The target is an AlpA family transcriptional regulator from Eubacteriales.

Target sequence: MKKSIYTSYDELPLLLNVKQLADLLGVSDSSVYELIQEDGFPSLRIGKRIVIPKEELRVWISARTKEVQ

Starting nanobody sequence: QVQLQESGGGLVQAGGSLRLSCAASGIISGVLAMAWYRQTPGKQRERIAIILINGSTNYVDSVKGRFTISRDDAKNTMYLQMNSLIPEDTAVYYCNLLRMTSEELLTFWGRGTQVTVSS

Co-folded model of the target and the binder:
């Protein structure tokens, strides 16, 4: 089993691609494609590529977990 | 500071079932994923199930169809329902949590709970 290669926020790229987010979570690319379809998920399309700004991701996670609370 | 505590382990006969719980204290927000790992002596921990912030789940092939990960957000508790247990499932089971908040990425582990499946 492969461990995540990221251990701190600063190590994350400013823009994550699908592969990098999958590596962060330790899941398949397909699981990440499901995640980015969530309402308000902060993905951007640049041509055919999907990128996720790490700061917007952090904000989205915080907002979503506060809402569930 | 987040602390994770597993419970529900024990001895069970092959074919039996167990439900593991992982209670999280101190977690309020920022949880991106929670997972179950297991480890047998002399081997690296392996992740067997994960549940993401959106509820999506993923399993390794050896437990698909037999194990179900779930969570109860109101109780800050994650579960692993383990059915049709076989001796090869014998291991220490650990819960794991990935949290991203306030410019920090933090990974937390429980102490582990022993599951022993007798033939």
């Amino acid at each position: 089993m492969k461990k995540s290669i990221y251990t701190s926020y600063d190590e994350l790229p400013l823009l994550l691609n699908v592969k990098q987010l999958a590596d962060l979570l330790g899941v398949s690319d397909s699981s990440v494609y499901e995640l980015i379809q969530e309402d308000g998920f902060p993905s951007l399309r640049i041509g055919k590529r999907i990128v996720i700004p790490k700061e917007e991701l952090r904000v989205w996670i915080s907002a979503r977990t506060k809402e569930v609370q | 500071q987040v602390q994770l505590q597993e419970s529900g382990g024990g001895l069970v006969q092959a074919g039996g079932s167990l439900r593991l719980s992982c209670a999280a204290s101190g977690i309020i927000s920022g949880v991106l994923a929670m997972a179950w790992y297991r480890q047998t002596p002399g081997k690296q921990r392996e992740r067997i199930a994960i549940i993401l912030i959106n509820g999506s789940t993923n399993y390794v092939d050896s437990v698909k169809g037999r194990f179900t990960i779930s969570r109860d957000d109101a109780k800050n508790t994650m579960y692993l329902q383990m059915n049709s247990l076989i001796p090869e499932d014998t291991a220490v089971y650990y819960c794991n949590l990935l949290r991203m908040t306030s410019e920090e990425l933090l990974t937390f582990w429980g102490r582990g709970t022993q599951v022993t499946v007798s033939s």

Every structure and every change in binding described here is computed by a model, not measured in a lab.

What happens when the nanobody gets arginine in place of Ser29 and phenylalanine in place of Ile53? Ser29, in CDR1, only grazes the target's Thr65 and Lys66, while Ile53, in CDR2, rests against a target helix at Trp60, Ile61, Arg64 and Thr65. Predicted affinity falls, so the starting nanobody remains the best design so far, and each mutant is built on whichever design holds that place. This one cannot be positioned reliably on the target. A ring may fit poorly at position 53, but either swap could be responsible.

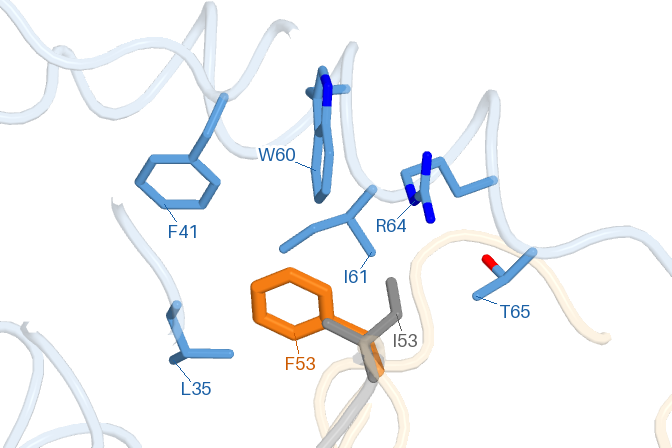
Phenylalanine (orange) in place of Ile53 (gray), with target residues including Trp60, Ile61 and Arg64 in blue. Only one of the repeated predictions is pictured each time, with dashes for its possible hydrogen bonds; the text goes by what most predictions agree on, which may be fewer bonds.

What if phenylalanine in place of Ile53 comes with isoleucine in place of Leu52, a neighbor that touches the target's Leu25? Predicted binding is weaker, again without a dependable structure. The shared phenylalanine is a natural suspect, although neither mutant tests it alone.

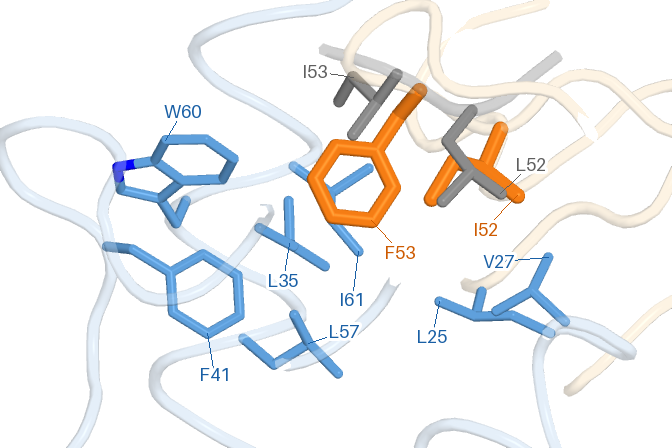
Isoleucine in place of Leu52 and phenylalanine in place of Ile53, near target Leu25, Leu35 and Trp60.

How does the nanobody fare with asparagine in place of Ile28 and leucine in place of Glu104? Both old residues are peripheral: Ile28 in CDR1 brushes the target's Gln69, and Glu104 in CDR3 brushes its Tyr9. The mutant is inferior by the score. Its placement is uncertain, and such faint original contacts do not explain the loss.

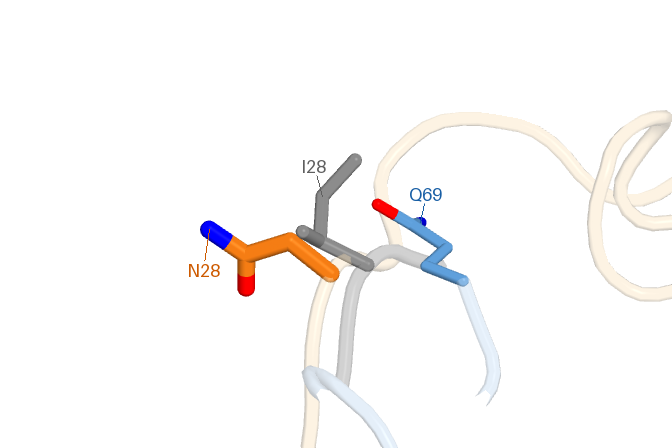
Asparagine in place of Ile28, beside target Gln69.

What about tryptophan in place of Ala33 and tyrosine in place of Met100? Ala33 in CDR1 hardly reaches the target's Leu25, whereas Met100 in CDR3 nestles among its Tyr9, Leu57, Arg58 and Ile61. The pair is predicted to impair binding, and no trustworthy complex emerges. Both swaps add bulk, especially the tryptophan, so crowding is one possible cause.

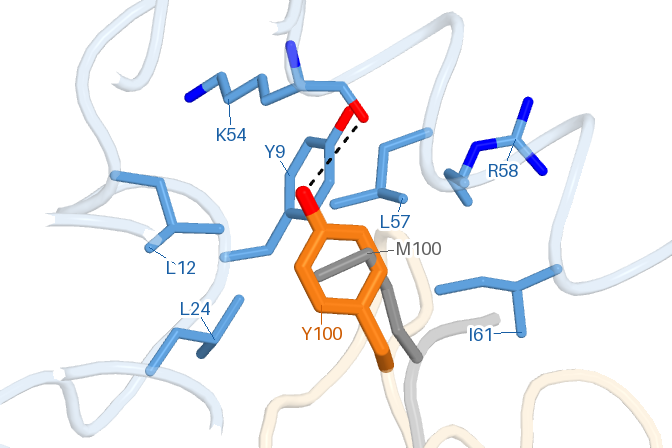
Tyrosine in place of Met100, among target Tyr9, Leu57, Arg58 and Ile61.

What comes of phenylalanine in place of Leu32 together with valine in place of Ile53? Leu32, in CDR1, lies against the target's Leu25 and Ile61, next to the stretch of helix that Ile53 covers. Predicted affinity is lower, and the new contacts cannot be read with confidence. Both side chains stay hydrophobic, which suggests that size and shape matter at one or both positions.

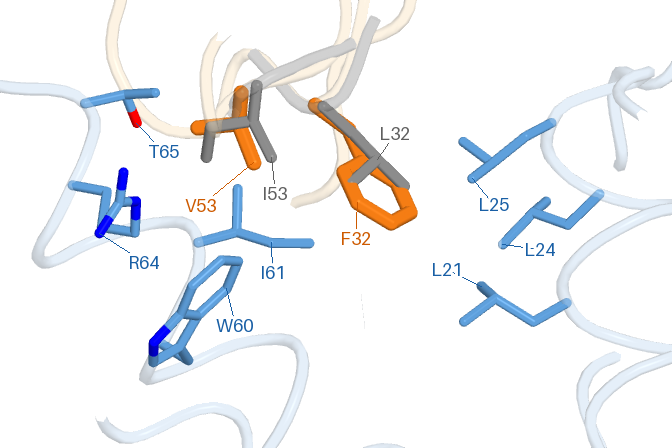
Phenylalanine in place of Leu32 and valine in place of Ile53, near target Leu25, Trp60 and Ile61.

How does a single swap, phenylalanine in place of Leu52, play out where the leucine meets the target's Leu25? Predicted binding weakens, and the model cannot settle on how the partners fit. Here the cause is isolated, and a plausible reading is that a rigid ring is too bulky for the space leucine occupies.

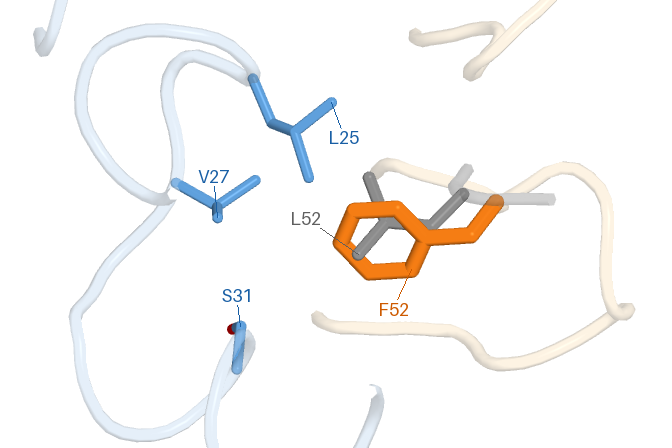
Phenylalanine in place of Leu52, near target Leu25, Val27 and Ser31.

What do four swaps do together: threonine in place of Ser56, phenylalanine in place of Met100, arginine in place of Leu105 and serine in place of Leu106? Ser56 in CDR2 hydrogen-bonds to the target's Glu34, and Met100 occupies the pocket between target Tyr9 and Ile61. Further along CDR3, Leu105 covers the target's Tyr6, Ser8, Tyr9 and Leu24, while Leu106 has no lasting contact.

Predicted affinity rises, and all four swaps enter the best design so far. Phe100 keeps methionine's partners and adds the target's Tyr6, Leu12, Leu24 and Lys54. Thr56 retains the hydrogen bond and also touches target Ser31. Arg105 makes no consistent contact, but Ser106 now meets target Tyr6. Nearby, the nanobody's Leu98 shifts from target Leu24 to Tyr6, and its Ser102 picks up target Tyr9. A ring that fills a largely hydrophobic pocket is an appealing explanation, though no single swap can claim the gain.

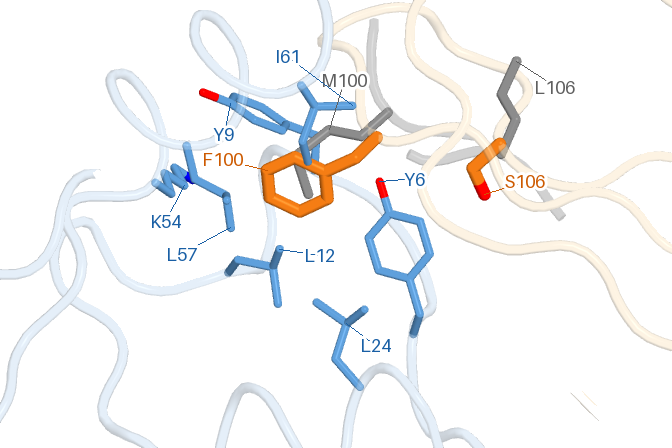
Phenylalanine in place of Met100 and serine in place of Leu106, with target Tyr6, Tyr9, Leu12 and Leu57.

What is the effect of threonine in place of Val31, a CDR1 residue that only skims the target's Ile61 and Thr65? The mutant is superior by the score, and the swap is kept. Thr31 skims the same residues, so contacts do not explain the gain. Perhaps a polar group of similar shape suits the rim of the interface.

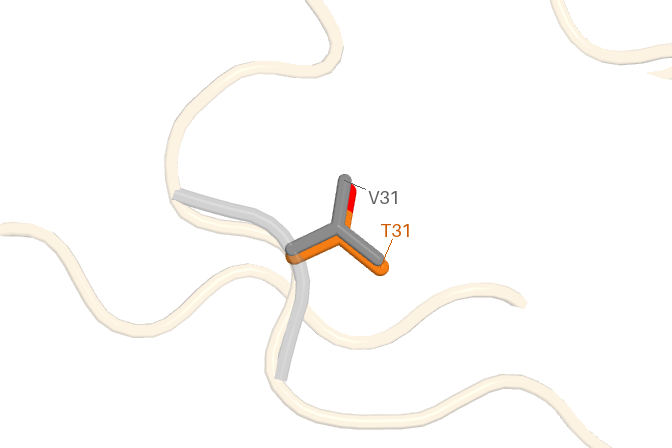
Threonine in place of Val31, with no target residue close enough to draw.

What does an added hydroxyl do, with tyrosine in place of Phe100? The phenylalanine is surrounded by the target's Tyr6, Tyr9, Leu12, Lys54, Leu57, Arg58 and Ile61. Predicted affinity is lower, so phenylalanine stays. Tyr100 remains in the pocket, hydrogen-bonds to the backbone of target Lys54 and trades contact with Tyr6 for Leu24. The new bond may not repay the cost of taking a hydroxyl out of water.

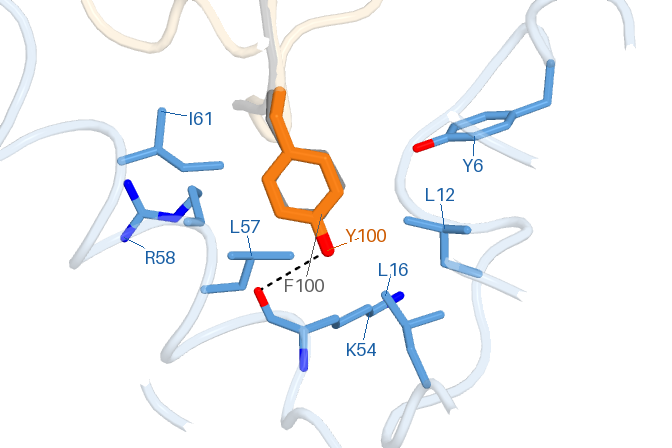
Tyrosine in place of Phe100, among target Leu12, Lys54, Leu57 and Ile61.

What follows from glutamate in place of Ile50 and leucine in place of Ser106? Ile50, in CDR2, leans on the target's Val27, and Ser106 on its Tyr6. Predicted binding is far weaker, with no reliable arrangement of the complex. Putting a charge against a nonpolar valine is probably costly, though the leucine may contribute.

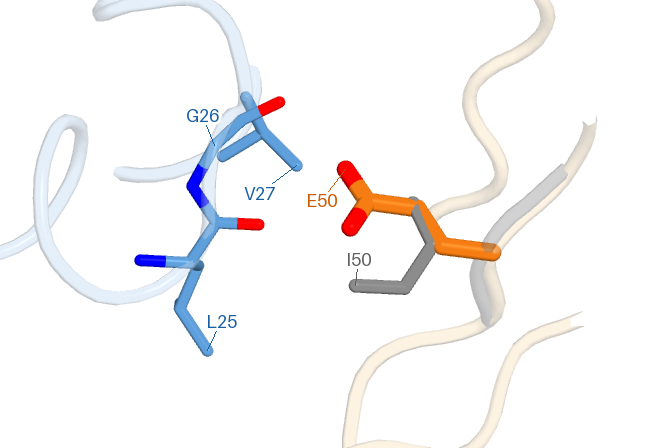
Glutamate in place of Ile50, laid onto the earlier design's pose near target Leu25, Gly26 and Val27.

How about isoleucine in place of Leu32 and asparagine in place of Thr56? Leu32 contacts the target's Leu25 and Ile61, while Thr56 touches its Ser31 and hydrogen-bonds to its Glu34. Predicted affinity falls sharply, and the mutant's position is unresolved. Asparagine might miss the bond that threonine's hydroxyl makes, but this pair cannot separate the two swaps.

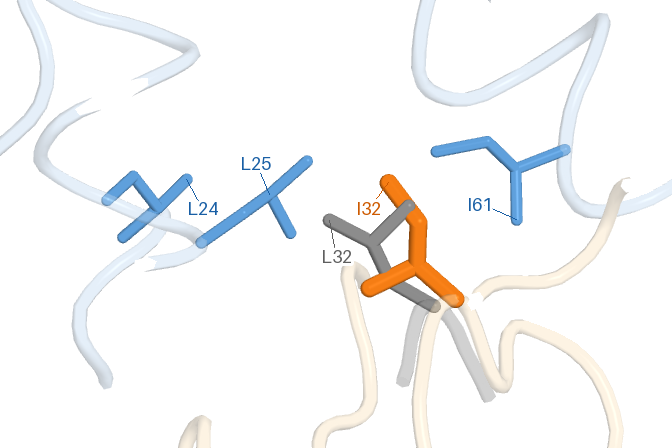
Isoleucine in place of Leu32, near target Leu24, Leu25 and Ile61.

What changes with phenylalanine in place of Ser29 and glutamate in place of Ser102? Ser29 just reaches the target's Thr65, and Ser102 in CDR3 sits against its Tyr9. The mutant is far inferior by the score and yields no dependable contacts. Both small serines give way to much larger side chains, and one or both sites may lack the room.

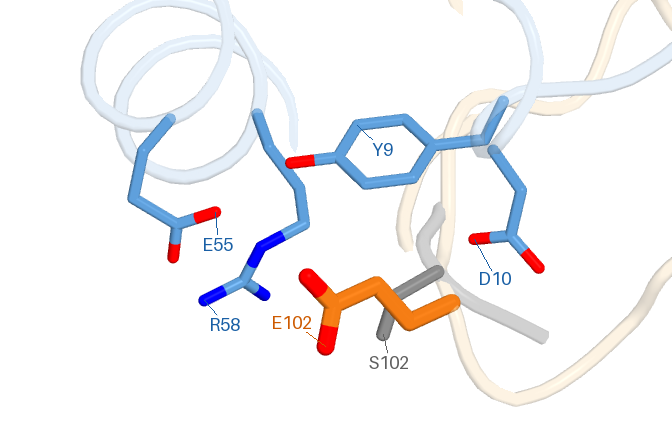
Glutamate in place of Ser102, near target Tyr9, Asp10, Glu55 and Arg58.

What does glutamine in place of Leu32 do on its own, facing the target's Leu25 and Ile61? It is predicted to impair binding severely. No convincing fit is found, so the reason is an inference: a polar amide would give up water to face hydrocarbon side chains that offer no hydrogen bonds in return.

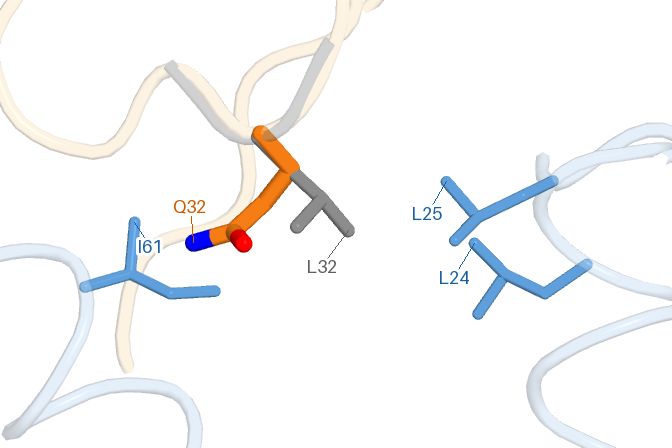
Glutamine in place of Leu32, laid onto the earlier design's pose beside target Leu24, Leu25 and Ile61.

What happens with threonine in place of both Ser29, at the fringe of the target's Thr65, and Ser102, against its Tyr9? Predicted binding is stronger, making this the best design so far. Thr29 lightly brushes target Thr65, Lys66 and Gln69, and Thr102 stays on Tyr9. The added methyl groups may snug up the fit or steady the loops, but the contacts change too little to say.

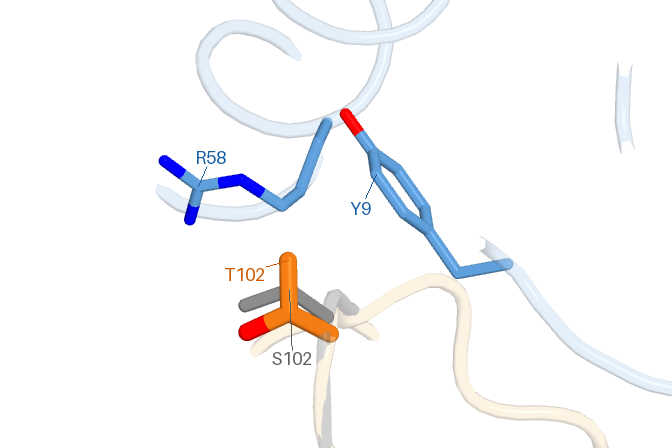
Threonine in place of Ser102, beside target Tyr9 and Arg58.

How do serine in place of Thr29, isoleucine in place of Thr31, leucine in place of Phe100 and leucine in place of Ser106 combine? The two threonines make glancing contacts around the target's Thr65, Phe100 fills its pocket, and Ser106 touches target Tyr6.

Predicted affinity falls, and none of the swaps is kept. Ser29 and Ile31 remain marginal. Leu106 spreads along the target from Tyr6 to Tyr9 and forms a backbone-to-backbone hydrogen bond with Thr7, but Leu100 loses target Tyr6, Lys54 and Arg58. Elsewhere in the nanobody, Leu98 gains target Leu24, Thr102 gains target Arg58, and Thr56 leaves target Ser31. A less completely filled pocket may outweigh the new contacts, though that swap is not isolated.

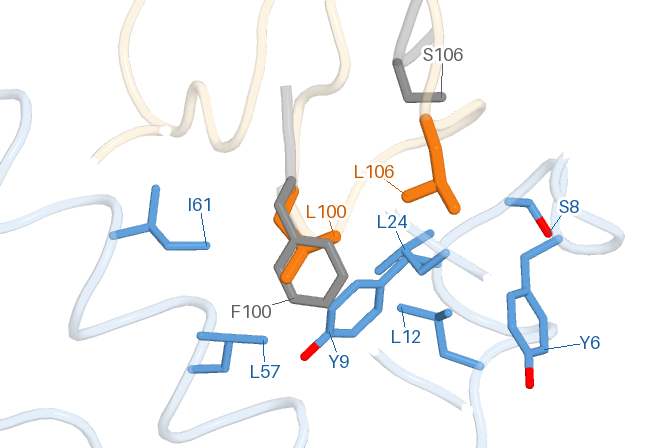
Leucine in place of both Phe100 and Ser106, with target Tyr6, Ser8, Tyr9 and Leu57.

What about proline in place of Ile50 and alanine in place of Ile53? These CDR2 isoleucines cover the target's Val27 and its Trp60, Ile61 and Arg64, respectively. Predicted affinity is much lower, and the binding geometry is uncertain. Alanine removes hydrophobic surface and proline may distort the backbone, either of which could explain the loss.

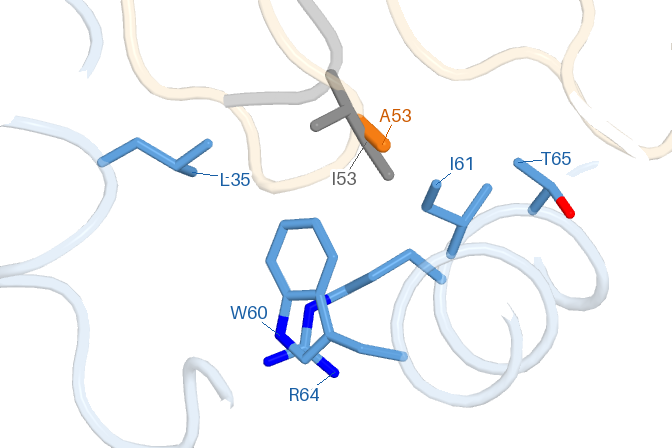
Alanine in place of Ile53, facing target Trp60, Ile61 and Arg64.

Where do methionine in place of Leu32 and serine in place of Leu52 lead? Both leucines press on the target's Leu25, and Leu32 also meets its Ile61. Predicted binding is far weaker, with no structure firm enough to interpret. A flexible methionine and a small polar serine may together leave this greasy patch poorly covered.

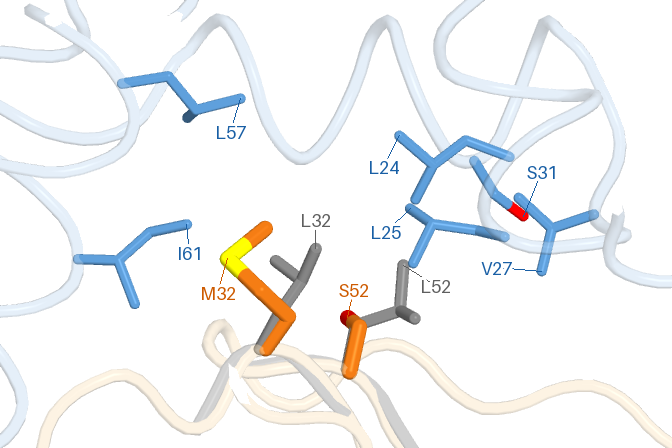
Methionine in place of Leu32 and serine in place of Leu52, laid onto the earlier design's pose near target Leu25, Val27 and Ile61.

What if isoleucine in place of Leu32 is paired with glutamate in place of Asn58? Leu32 sits on the target's Leu25 and Ile61, while Asn58 in CDR2 scarcely reaches its Val27 and Ser31.

The pair is predicted to improve binding, and both swaps are kept. Ile32 holds leucine's contacts. Glu58 lies against target Val27 and hydrogen-bonds to Ser28, through both backbone and side chain, and to Ser31. A longer side chain ending in a carboxylate suits these donors and is the likelier source of the gain, although it is not tested alone. Since isoleucine is tolerated here, its earlier showing may owe more to the accompanying asparagine at position 56.

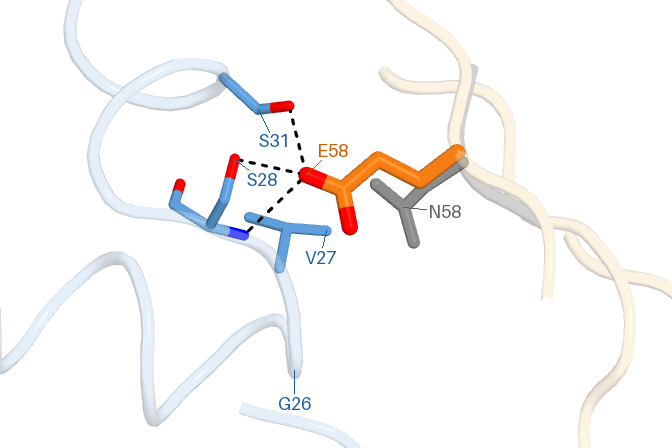
Glutamate in place of Asn58, beside target Gly26, Val27, Ser28 and Ser31.

What results from tyrosine in place of Thr31 and isoleucine in place of Leu52? Thr31 grazes the target's Ile61 and Thr65, and Leu52 rests on its Leu25. The mutant is inferior by the score and is set aside. Tyr31 now lies against target Thr65, while Ile52 contacts target Leu35 instead of Leu25. Losing that Leu25 contact may be the cost, consistent with every mutant that replaces Leu52 faring worse.

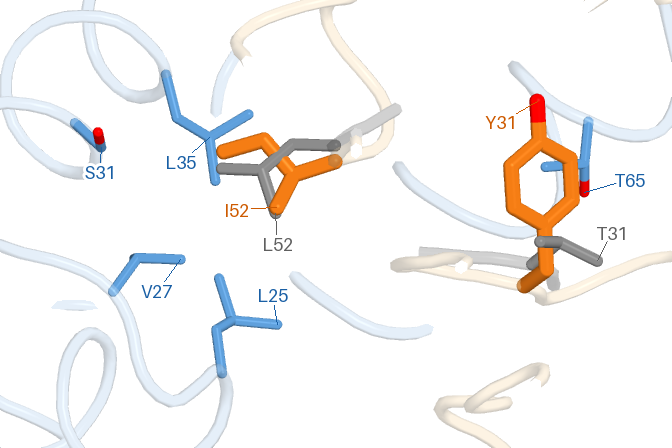
Tyrosine in place of Thr31 and isoleucine in place of Leu52, with target Leu25, Leu35 and Thr65.

The best design overall has far higher predicted affinity than the start, and its interface is modelled with confidence. Its new residues are Thr29, Thr31, Ile32, Thr56, Glu58, Phe100, Thr102, Arg105 and Ser106.

Final nanobody sequence: QVQLQESGGGLVQAGGSLRLSCAASGIITGTIAMAWYRQTPGKQRERIAIILINGTTEYVDSVKGRFTISRDDAKNTMYLQMNSLIPEDTAVYYCNLLRFTTEERSTFWGRGTQVTVSS

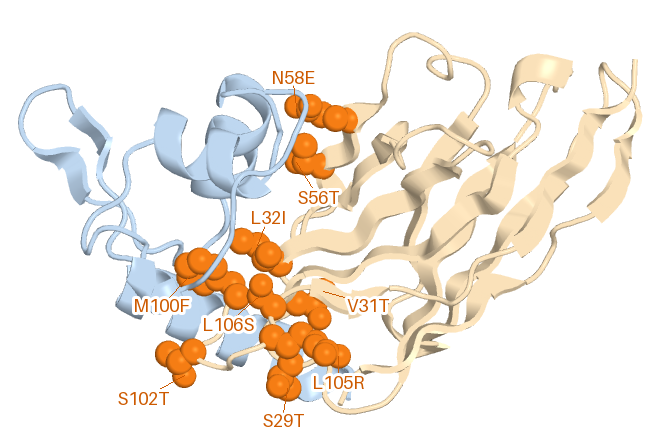
The whole final complex, with the target pale blue, the nanobody pale orange and the side chains that differ from the start as orange spheres.

Against this target, the predictions favor a closely fitted hydrophobic center. Nanobody position 100 does best with phenylalanine, in the pocket lined by target Tyr9, Leu12, Leu24, Leu57 and Ile61. Leucine or isoleucine at 32 and leucine at 52 cover target Leu25, isoleucine at 50 covers Val27, and isoleucine at 53 lies along the helix bearing Trp60 and Ile61.

Around that center, the predictions favor polar groups with partners in reach: glutamate at 58 for target Ser28 and Ser31, and a hydroxyl at 56 for target Glu34. The nanobody's framework Arg47 bonds to the backbone of target Leu25 and Gly26, its Gly30 backbone bonds to target Thr65, and its Asn54 touches target Leu35 and Glu38, though no swap tests these. Small polar residues suit the rim, with threonine at 29, 31 and 102 and serine at 106.

The clearest things to avoid, each predicted to weaken binding alone, are glutamine at 32, phenylalanine at 52 and tyrosine at 100. Combined swaps also caution against charge or proline at 50, resizing Ile53, and bulky side chains at the rim.